# Tuning a minibinder against methylated-DNA--[protein]-cysteine S-methyltransferase

The target is methylated-DNA--[protein]-cysteine S-methyltransferase.

Target sequence: MPLRYTTTPTPVGVALAVESDDGLVALRFAEGSPERLLDQIMAARREPAVRDDEALYPVVTQLEHYFAGELRSFDIPLDLAGLTPFTRAALEAIREIPYGETAGYGEVAITAGIPRAARAVGTACANTPISVVIPVHRVVRSDGSLGEYGGRPEVKRALLALESGIEGVLA

Starting binder sequence: SPVSLRELANMSPGELDAWIEDQRRRVRAGADGDGDDDDADDVSEAELNSQIEPLLRRAERVAAQ

Here is the predicted structure of the unmutated complex.
Amino acid sequence: MPLRYTTTPTPVGVALAVESDDGLVALRFAEGSPERLLDQIMAARREPAVRDDEALYPVVTQLEHYFAGELRSFDIPLDLAGLTPFTRAALEAIREIPYGETAGYGEVAITAGIPRAARAVGTACANTPISVVIPVHRVVRSDGSLGEYGGRPEVKRALLALESGIEGVLA
Amino acid sequence: SPVSLRELANMSPGELDAWIEDQRRRVRAGADGDGDDDDADDVSEAELNSQIEPLLRRAERVAAQ
């Protein structure tokens, strides 16, 4: 079965959402053309994709509510089957960080089962296939500084500000 | 092995002590000459304790909900 995808504008860029039969496989935000991001996903997975706005409507609706400050947790099945065991464990640990909170890379490494793996957690965050729904933006350095966010620290800052209740930052 | 916040919150005191000591052992093994792993962080016991404490507080909050 082909992958299904949609695109939708958000305050931090055009979101590309891609799902398999088992759940969401990607949620990425394009600065430019989302088609290039989609091509990269299809090539990496060796799977074709077709646009299906209806299939992804539950994802789009929740994302709209999130950026409106109306949704604090997502209810979306995720397909993480293609990830290494460590990356999956790290991303699963990150999913447990509540809305409006942050955790250190070292804390995530401990929860993921490898307490010495904070740098590998950073790599897992940077390479996350599913931004926002897996809240990698909530992972920060131990001194409270933001760290990186795929080269877009302004997006990480904006997401954290949204979750802390600071209105207008995304405008 | 991985652990969830709910699993941590449900541990008995003895289980939690054993889990914490296991984390300390893993950090100590790295410090004692397990230097063949260039990708592993050097983590002091003080750093480990500073990371575990907020993790356990978060586990308690999640379980109380």

All the structures and binding effects described here are predicted by computation, and none has been measured.

## Ser4→Thr and Pro54→Arg

Q: How does the starting binder fare with threonine in its opening loop and arginine in its third helix?

A: The mutant ranks higher and becomes the working design, carrying both swaps forward. Thr4 only grazes the target's Glu96, as serine does. Arg54 rests against the target's Glu107 like proline, but its positive charge adds a salt bridge. That pairing is the likeliest source of the gain, even though the binder's Leu55 loses a backbone hydrogen bond to Glu107.

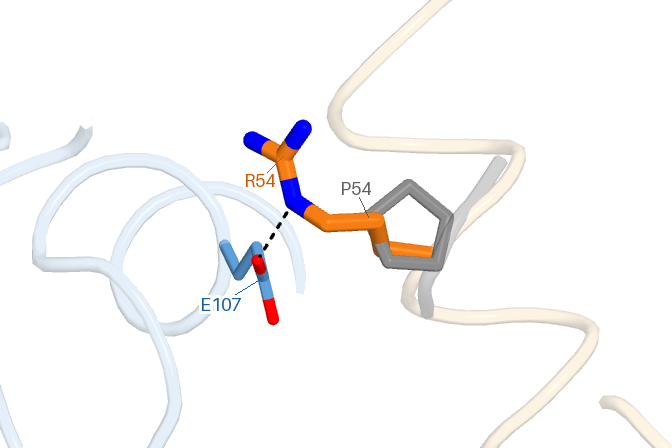
Pro54→Arg beside the target's Glu107, with the old side chain gray, the new one orange and the target residue blue. The close-ups each come from a single predicted structure, whose polar contacts are dashed; the description keeps to bonds found in a majority of the models.

## Val3→Pro, Gln23→Arg, Gln51→Glu and Arg61→Lys

Q: What comes of an opening-loop proline plus three swaps to charged residues in the helices?

A: This mutant ranks far lower, and the working design stays. No reliable complex is predicted, so explanations are tentative. Proline lacks an amide hydrogen and could disrupt Val3's backbone hydrogen bond with the target's Thr111. Gln51 lies against the target's Gly106 and Ile110, where glutamate might be repelled by nearby Glu107.

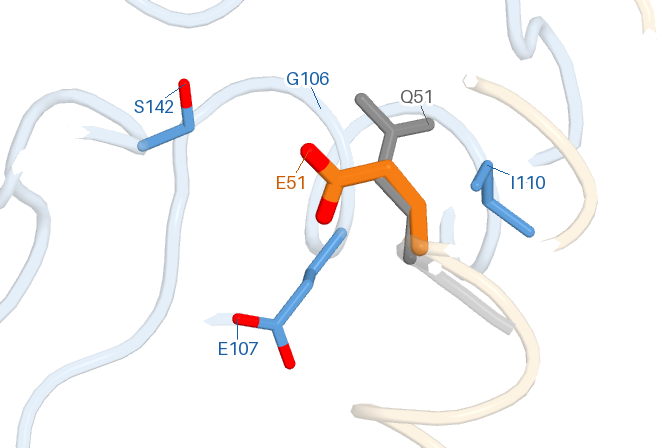
Gln51→Glu with the target's Gly106, Glu107, Ile110 and Ser142.

## Val3→Ile and Arg26→Gln

Q: What if the opening loop gains a carbon and the second helix loses a charge?

A: The rank is about the same, so neither swap is kept. Ile3 preserves valine's backbone hydrogen bond and packing with the target's Thr111. Gln26 still touches the target's Pro115 but gives up arginine's hydrogen bond to the Gly113 backbone, which appears dispensable.

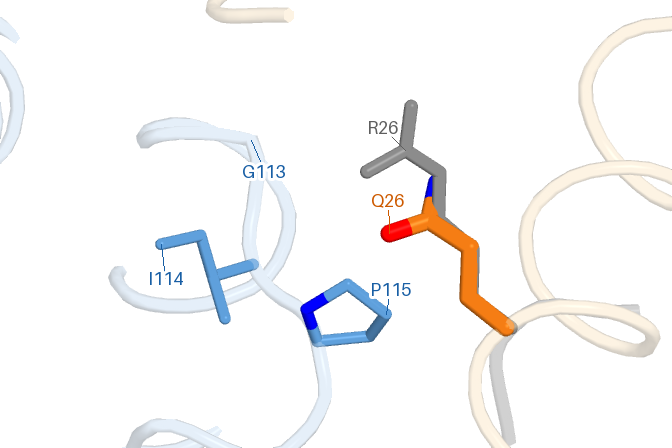
Arg26→Gln with the target's Gly113, Ile114 and Pro115.

## Leu48→Phe, Leu55→Arg, Arg58→Leu and Arg61→Tyr

Q: How does the third helix respond when its charged and nonpolar residues are rearranged?

A: The design ranks far lower and is discarded, with no dependable binding geometry. In the working design, Arg58 forms salt bridges with the target's Glu101 and Glu107, and Arg61 also pairs with Glu101. Uncharged replacements cannot do this. Both leucines lean on the target's Ile110, which may suit arginine or a bulkier ring poorly. Any of these changes could contribute.

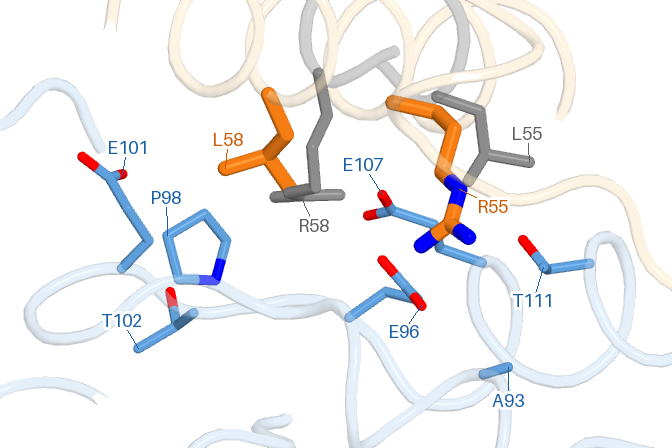
Arg58→Leu and Leu55→Arg with target residues including Glu101, Glu107 and Thr111.

## Val3→Ile and Gln51→Asn

Q: What happens when isoleucine in the opening loop accompanies a shorter amide in the third helix?

A: The mutant ranks about level with the working design, which stays. Ile3 again holds the target's Thr111. Asn51 retains glutamine's contacts with the target's Gly106 and Ile110 and adds Glu107, without evident benefit.

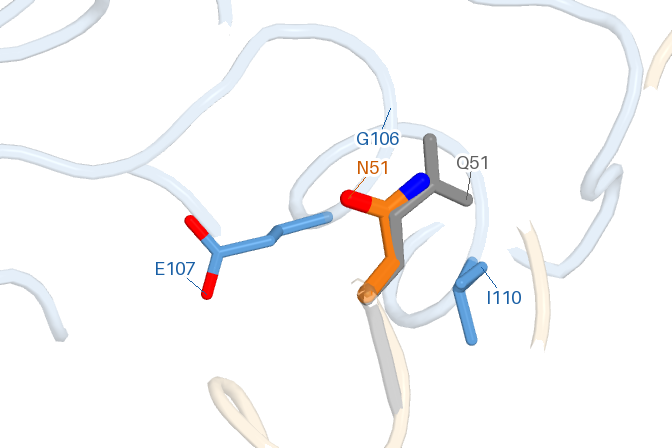
Gln51→Asn with the target's Gly106, Glu107 and Ile110.

## Ser1→Pro and Arg26→Gln

Q: Where does a proline at the binder's tip, with glutamine in the second helix, leave the design?

A: It ranks roughly the same, and neither swap is adopted. Serine and proline alike only brush the target's Gly113. Gln26 again keeps contact with the target's Pro115 while dropping the hydrogen bond to Gly113, further evidence that this bond matters little.

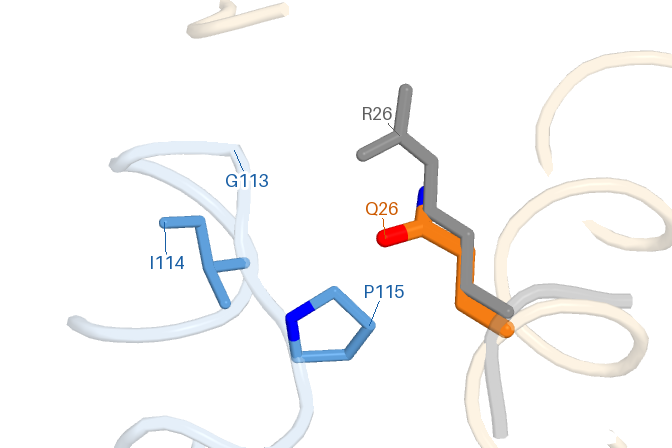
Arg26→Gln near the target's Gly113, Ile114 and Pro115.

## Arg26→Met and Val27→Trp

Q: What do two large nonpolar side chains do in the second helix?

A: They leave the rank essentially unchanged and are not kept. Both positions still meet the target's Pro115, though Met26 loses the bond to Gly113. Trp27 adds packing and a backbone hydrogen bond with the target's Arg116, while the binder's Asp41 loses hydrogen bonds to the target's Arg116 and Ala118. The gains and losses may cancel.

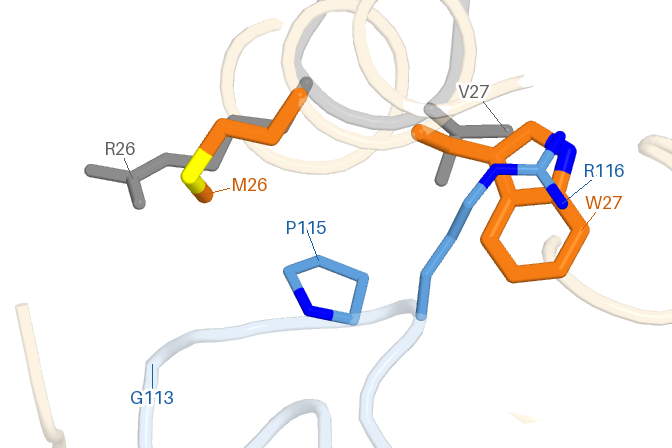
Val27→Trp and Arg26→Met with the target's Gly113, Pro115 and Arg116.

## Ser1→Ala, Arg6→Asn, Ile52→Thr and Arg54→Trp

Q: How do two swaps near the binder's start combine with two in its third helix?

A: Together they rank far lower and are dropped. The mutant cannot be placed on the target with confidence. Ser1, Arg6 and Ile52 make only glancing contacts beforehand, so suspicion falls on losing Arg54's salt bridge with the target's Glu107. A polar Thr52 might also unsettle the binder's own fold.

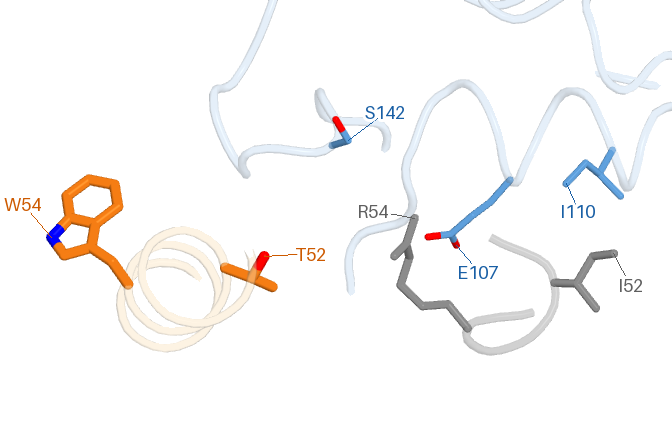
Ile52→Thr and Arg54→Trp, laid onto the earlier design's pose, with the target's Glu107, Ile110 and Ser142.

## Asp41→Glu and Leu48→Gln

Q: What follows from lengthening an acid in the binder's acidic loop and making a third-helix leucine polar?

A: The mutant ranks lower and is set aside. Asp41 hydrogen-bonds with the target's Arg116, Ala118 and Arg119 and forms a salt bridge with Arg119, whereas Glu41 finds no lasting partner. The binder's Val43 also leaves Arg116. Gln48 merely skims the target's Ile110 and Pro115, replacing leucine's nonpolar packing against Ile110. Either swap could be responsible.

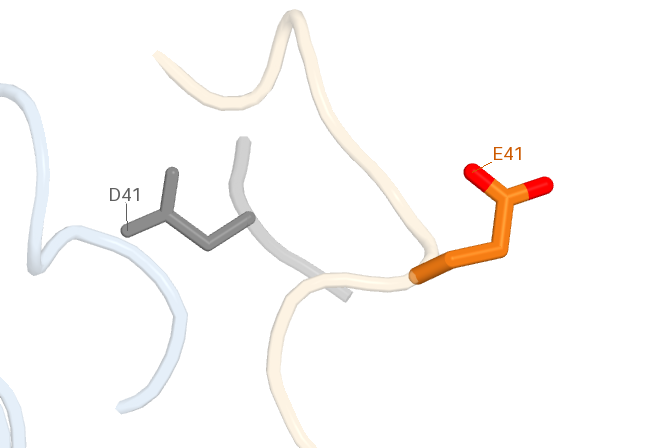
Asp41→Glu, with the old binder laid onto the new pose and no target residue close enough to draw.

## Asp41→Ser, Val43→Thr, Arg58→Gly and Arg61→Pro

Q: What if the acidic loop takes two hydroxyl side chains while glycine and proline enter the third helix?

A: The result ranks far lower, yields no trustworthy complex and is not kept. The swaps remove the charges that pair with the target's Glu101, Glu107 and Arg119. Glycine and proline also tend to destabilize helices, so both shape and electrostatics may suffer.

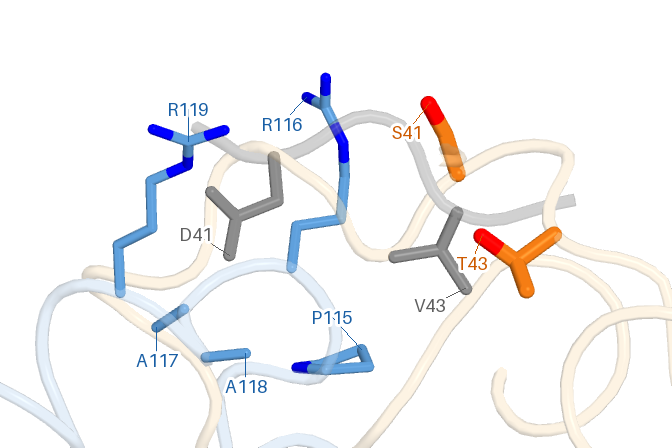
Asp41→Ser and Val43→Thr, laid onto the earlier design's pose, with the target's Pro115 through Arg119.

## Ala40→Asp and Asp41→Asn

Q: What is the effect of moving a negative charge one place along the acidic loop?

A: The rank hardly moves, and the working design stays. Asp40 loses alanine's contact with the target's Arg116, and Asn41 trades aspartate's whole network for a faint touch on Arg119. The contacts do not explain this tolerance. It suggests that the earlier drop with Asp41→Glu and Leu48→Gln involves more than losing that network.

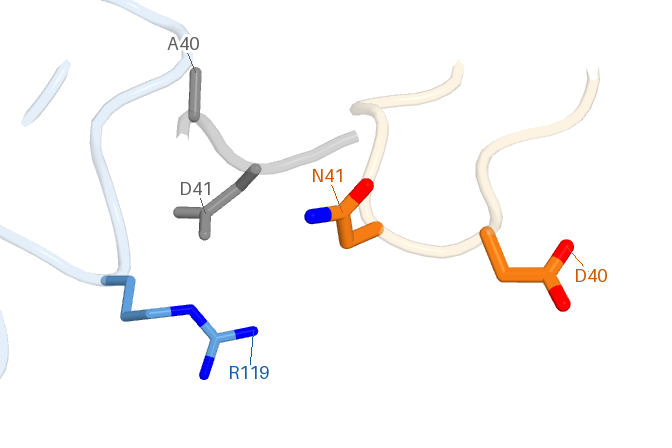
Asp41→Asn and Ala40→Asp near the target's Arg119, with the old binder laid onto the new pose.

## Leu5→Lys, Asp41→Asn, Asp42→Thr and Val62→Asn

Q: How does the binder fare with two loop acids neutralized and polar residues in its first and third helices?

A: It ranks far lower, with no convincing placement on the target, and the swaps are dropped. In the working design, Leu5 lies against the target's Glu96, while Asp41 and Asp42 pair with its Arg119 and Arg116. Asn41 is tolerated alongside Asp40, so the trouble may be the net loss of loop charge, the loss of leucine, or both.

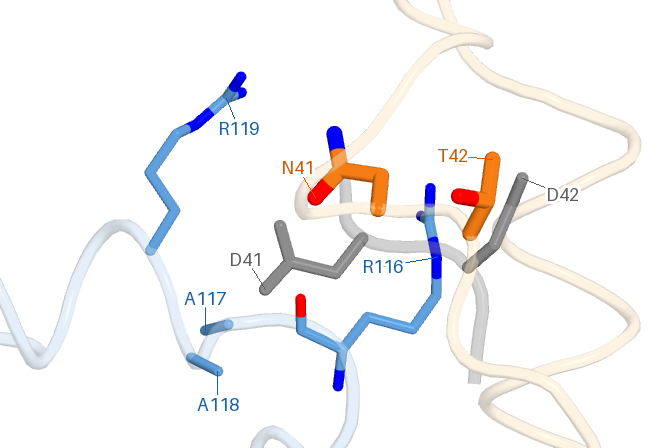
Asp41→Asn and Asp42→Thr with the target's Arg116 through Arg119.

## Val3→Thr, Leu5→Lys, Val27→Tyr and Arg54→Thr

Q: What results from one swap in the opening loop and one in each helix?

A: This mutant ranks far lower and is discarded. Its predicted complex is too uncertain to read. Thr54 cannot form arginine's salt bridge with the target's Glu107, and Thr3 and Lys5 replace nonpolar side chains resting on the target's Thr111 and Glu96. Tyr27 seems less suspect, since tryptophan is tolerated there.

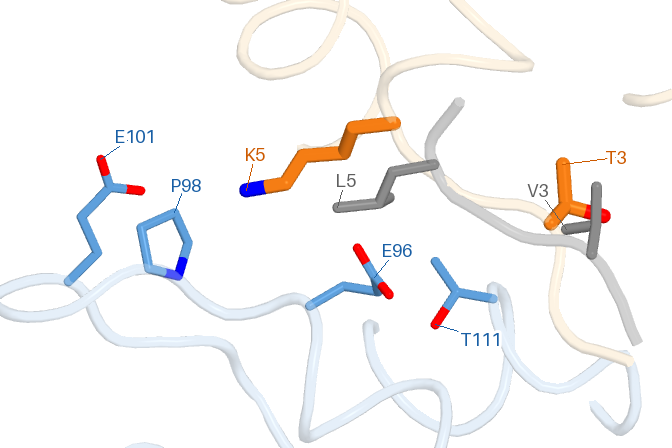
Leu5→Lys and Val3→Thr with the target's Glu96, Pro98, Glu101 and Thr111.

## Val3→Pro, Leu5→Phe, Val43→Ala and Leu55→Phe

Q: What if two loop valines and two helical leucines change shape but stay nonpolar?

A: The rank is far lower, no reliable complex emerges, and the working design stays. Pro3 again threatens the backbone bond with the target's Thr111, and Ala43 offers less surface to Arg116. Rigid rings may fit poorly where the leucines meet the target's Glu96 and Ile110. These possibilities cannot be separated here.

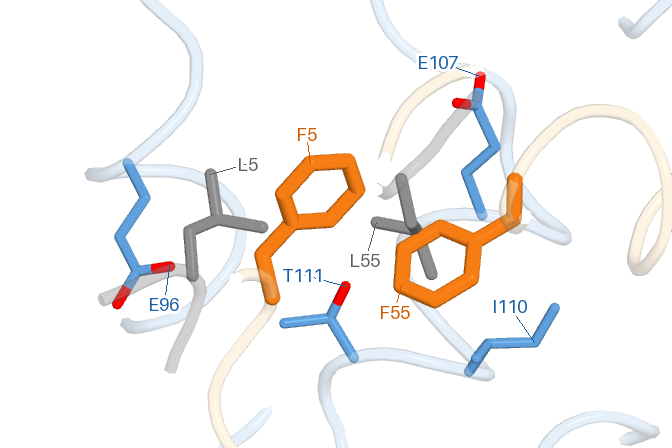
Leu55→Phe and Leu5→Phe with the target's Glu96, Glu107, Ile110 and Thr111.

## Val3→Ile, Arg26→Gln, Ala40→Leu and Gln51→Asn

Q: What happens when three familiar swaps join a leucine in the acidic loop?

A: The combination ranks higher, and all four swaps enter the working design. Ile3 keeps the target's Thr111, Gln26 keeps Pro115, and Asn51 adds Glu107, all as in earlier mutants that rank level. Leu40 touches the target's Arg116 as alanine does, but may cover more of its hydrocarbon stem. That makes leucine a plausible contributor, although small effects could also be adding up.

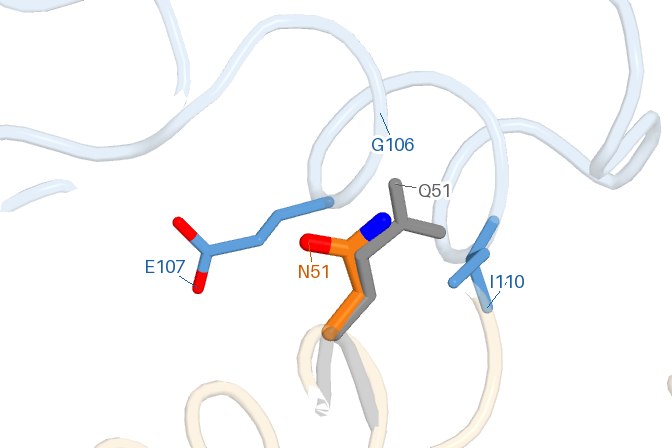
Gln51→Asn beside the target's Gly106, Glu107 and Ile110.

## Ile3→Gln, Asp39→Tyr, Leu40→Tyr and Asp41→Trp

Q: How do three aromatics in the acidic loop fare alongside glutamine in the opening loop?

A: They rank far lower and are not kept. Tyr39 reaches the target's Ala120, and Tyr40 spreads over Ile114, Arg116 and Ala117. Trp41 keeps a backbone bond with the target's Arg116 but loses aspartate's other hydrogen bonds and salt bridge. Gln3 keeps its backbone bond to the target's Thr111 without the packing, and the binder's Val43 leaves Arg116. The combined losses, or the added bulk, may outweigh the new contacts.

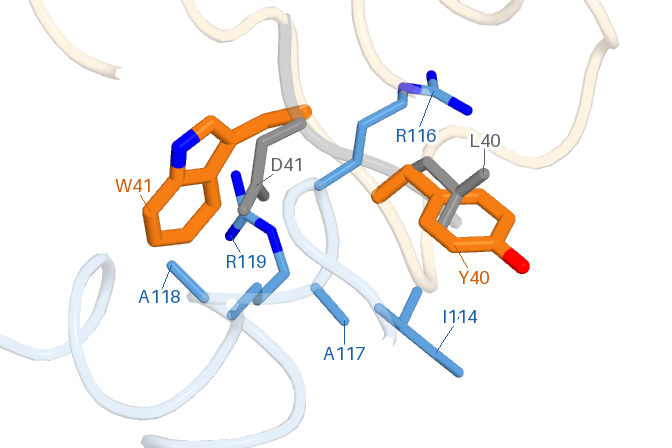
Asp41→Trp and Leu40→Tyr with the target's Ile114 and Arg116 through Arg119.

## Ser1→Pro and Asn51→Tyr

Q: What comes of proline at the binder's tip and an aromatic ring in the third helix?

A: The mutant ranks far lower, leaving the working design in place. Pro1 loses only a slight touch on the target's Gly113 and is tolerated in an earlier mutant, which points toward Tyr51. Tyrosine still meets the target's Glu107 and Ile110 but loses Gly106, perhaps because the ring is too large to sit close against that helix.

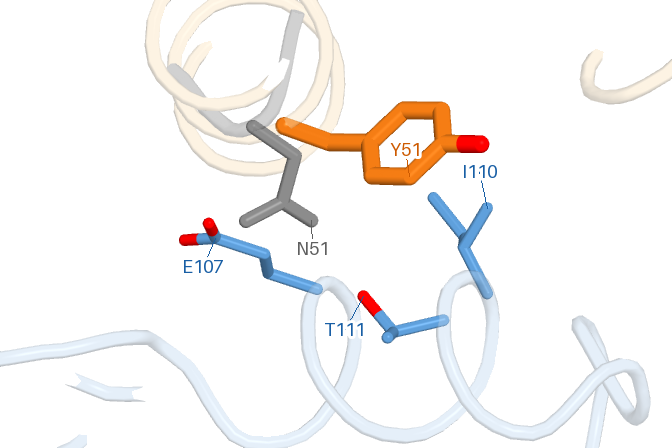
Asn51→Tyr with the target's Glu107, Ile110 and Thr111, the old binder laid onto the new pose.

## What this target wants from a binder

The best design overall carries Val3→Ile, Ser4→Thr, Arg26→Gln, Ala40→Leu, Gln51→Asn and Pro54→Arg. It ranks far higher than the start, and its interface is predicted with confidence.

Final binder sequence: SPITLRELANMSPGELDAWIEDQRRQVRAGADGDGDDDDLDDVSEAELNSNIERLLRRAERVAAQ

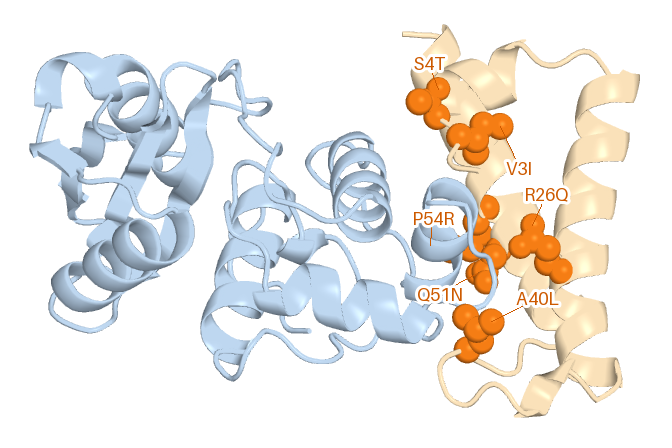
The whole final complex, with the target pale blue, the binder pale orange and side chains that differ from the start as orange spheres.

The predictions favor complementary charges on either side of a nonpolar center. The binder's Arg54, Arg58 and Arg61 pair with the target's acidic patch at Glu101 and Glu107. The binder's Asp41 and Asp42 meet the target's Arg119 and Arg116, although moving the charge from position 41 to 40 is tolerated.

Between these regions, the binder's nonpolar Trp19, Leu48 and Leu55 gather around the target's Ile110, with a modest amide favored at position 51. The binder's Ile3 and Leu5 combine packing with backbone hydrogen bonds to the target's Thr111 and Glu96, and Leu40 offers a nonpolar surface to Arg116. Binder positions 26 and 27, over the target's Pro115, accept varied side chains.

The predictions disfavor mutants that strip the third helix of its interface arginines, remove two loop acids, put proline or polar residues at position 3, replace Leu5, Leu48 or Leu55, or place glutamate or tyrosine at position 51. Every mutant combines several swaps, so each of these preferences is an inference from combinations.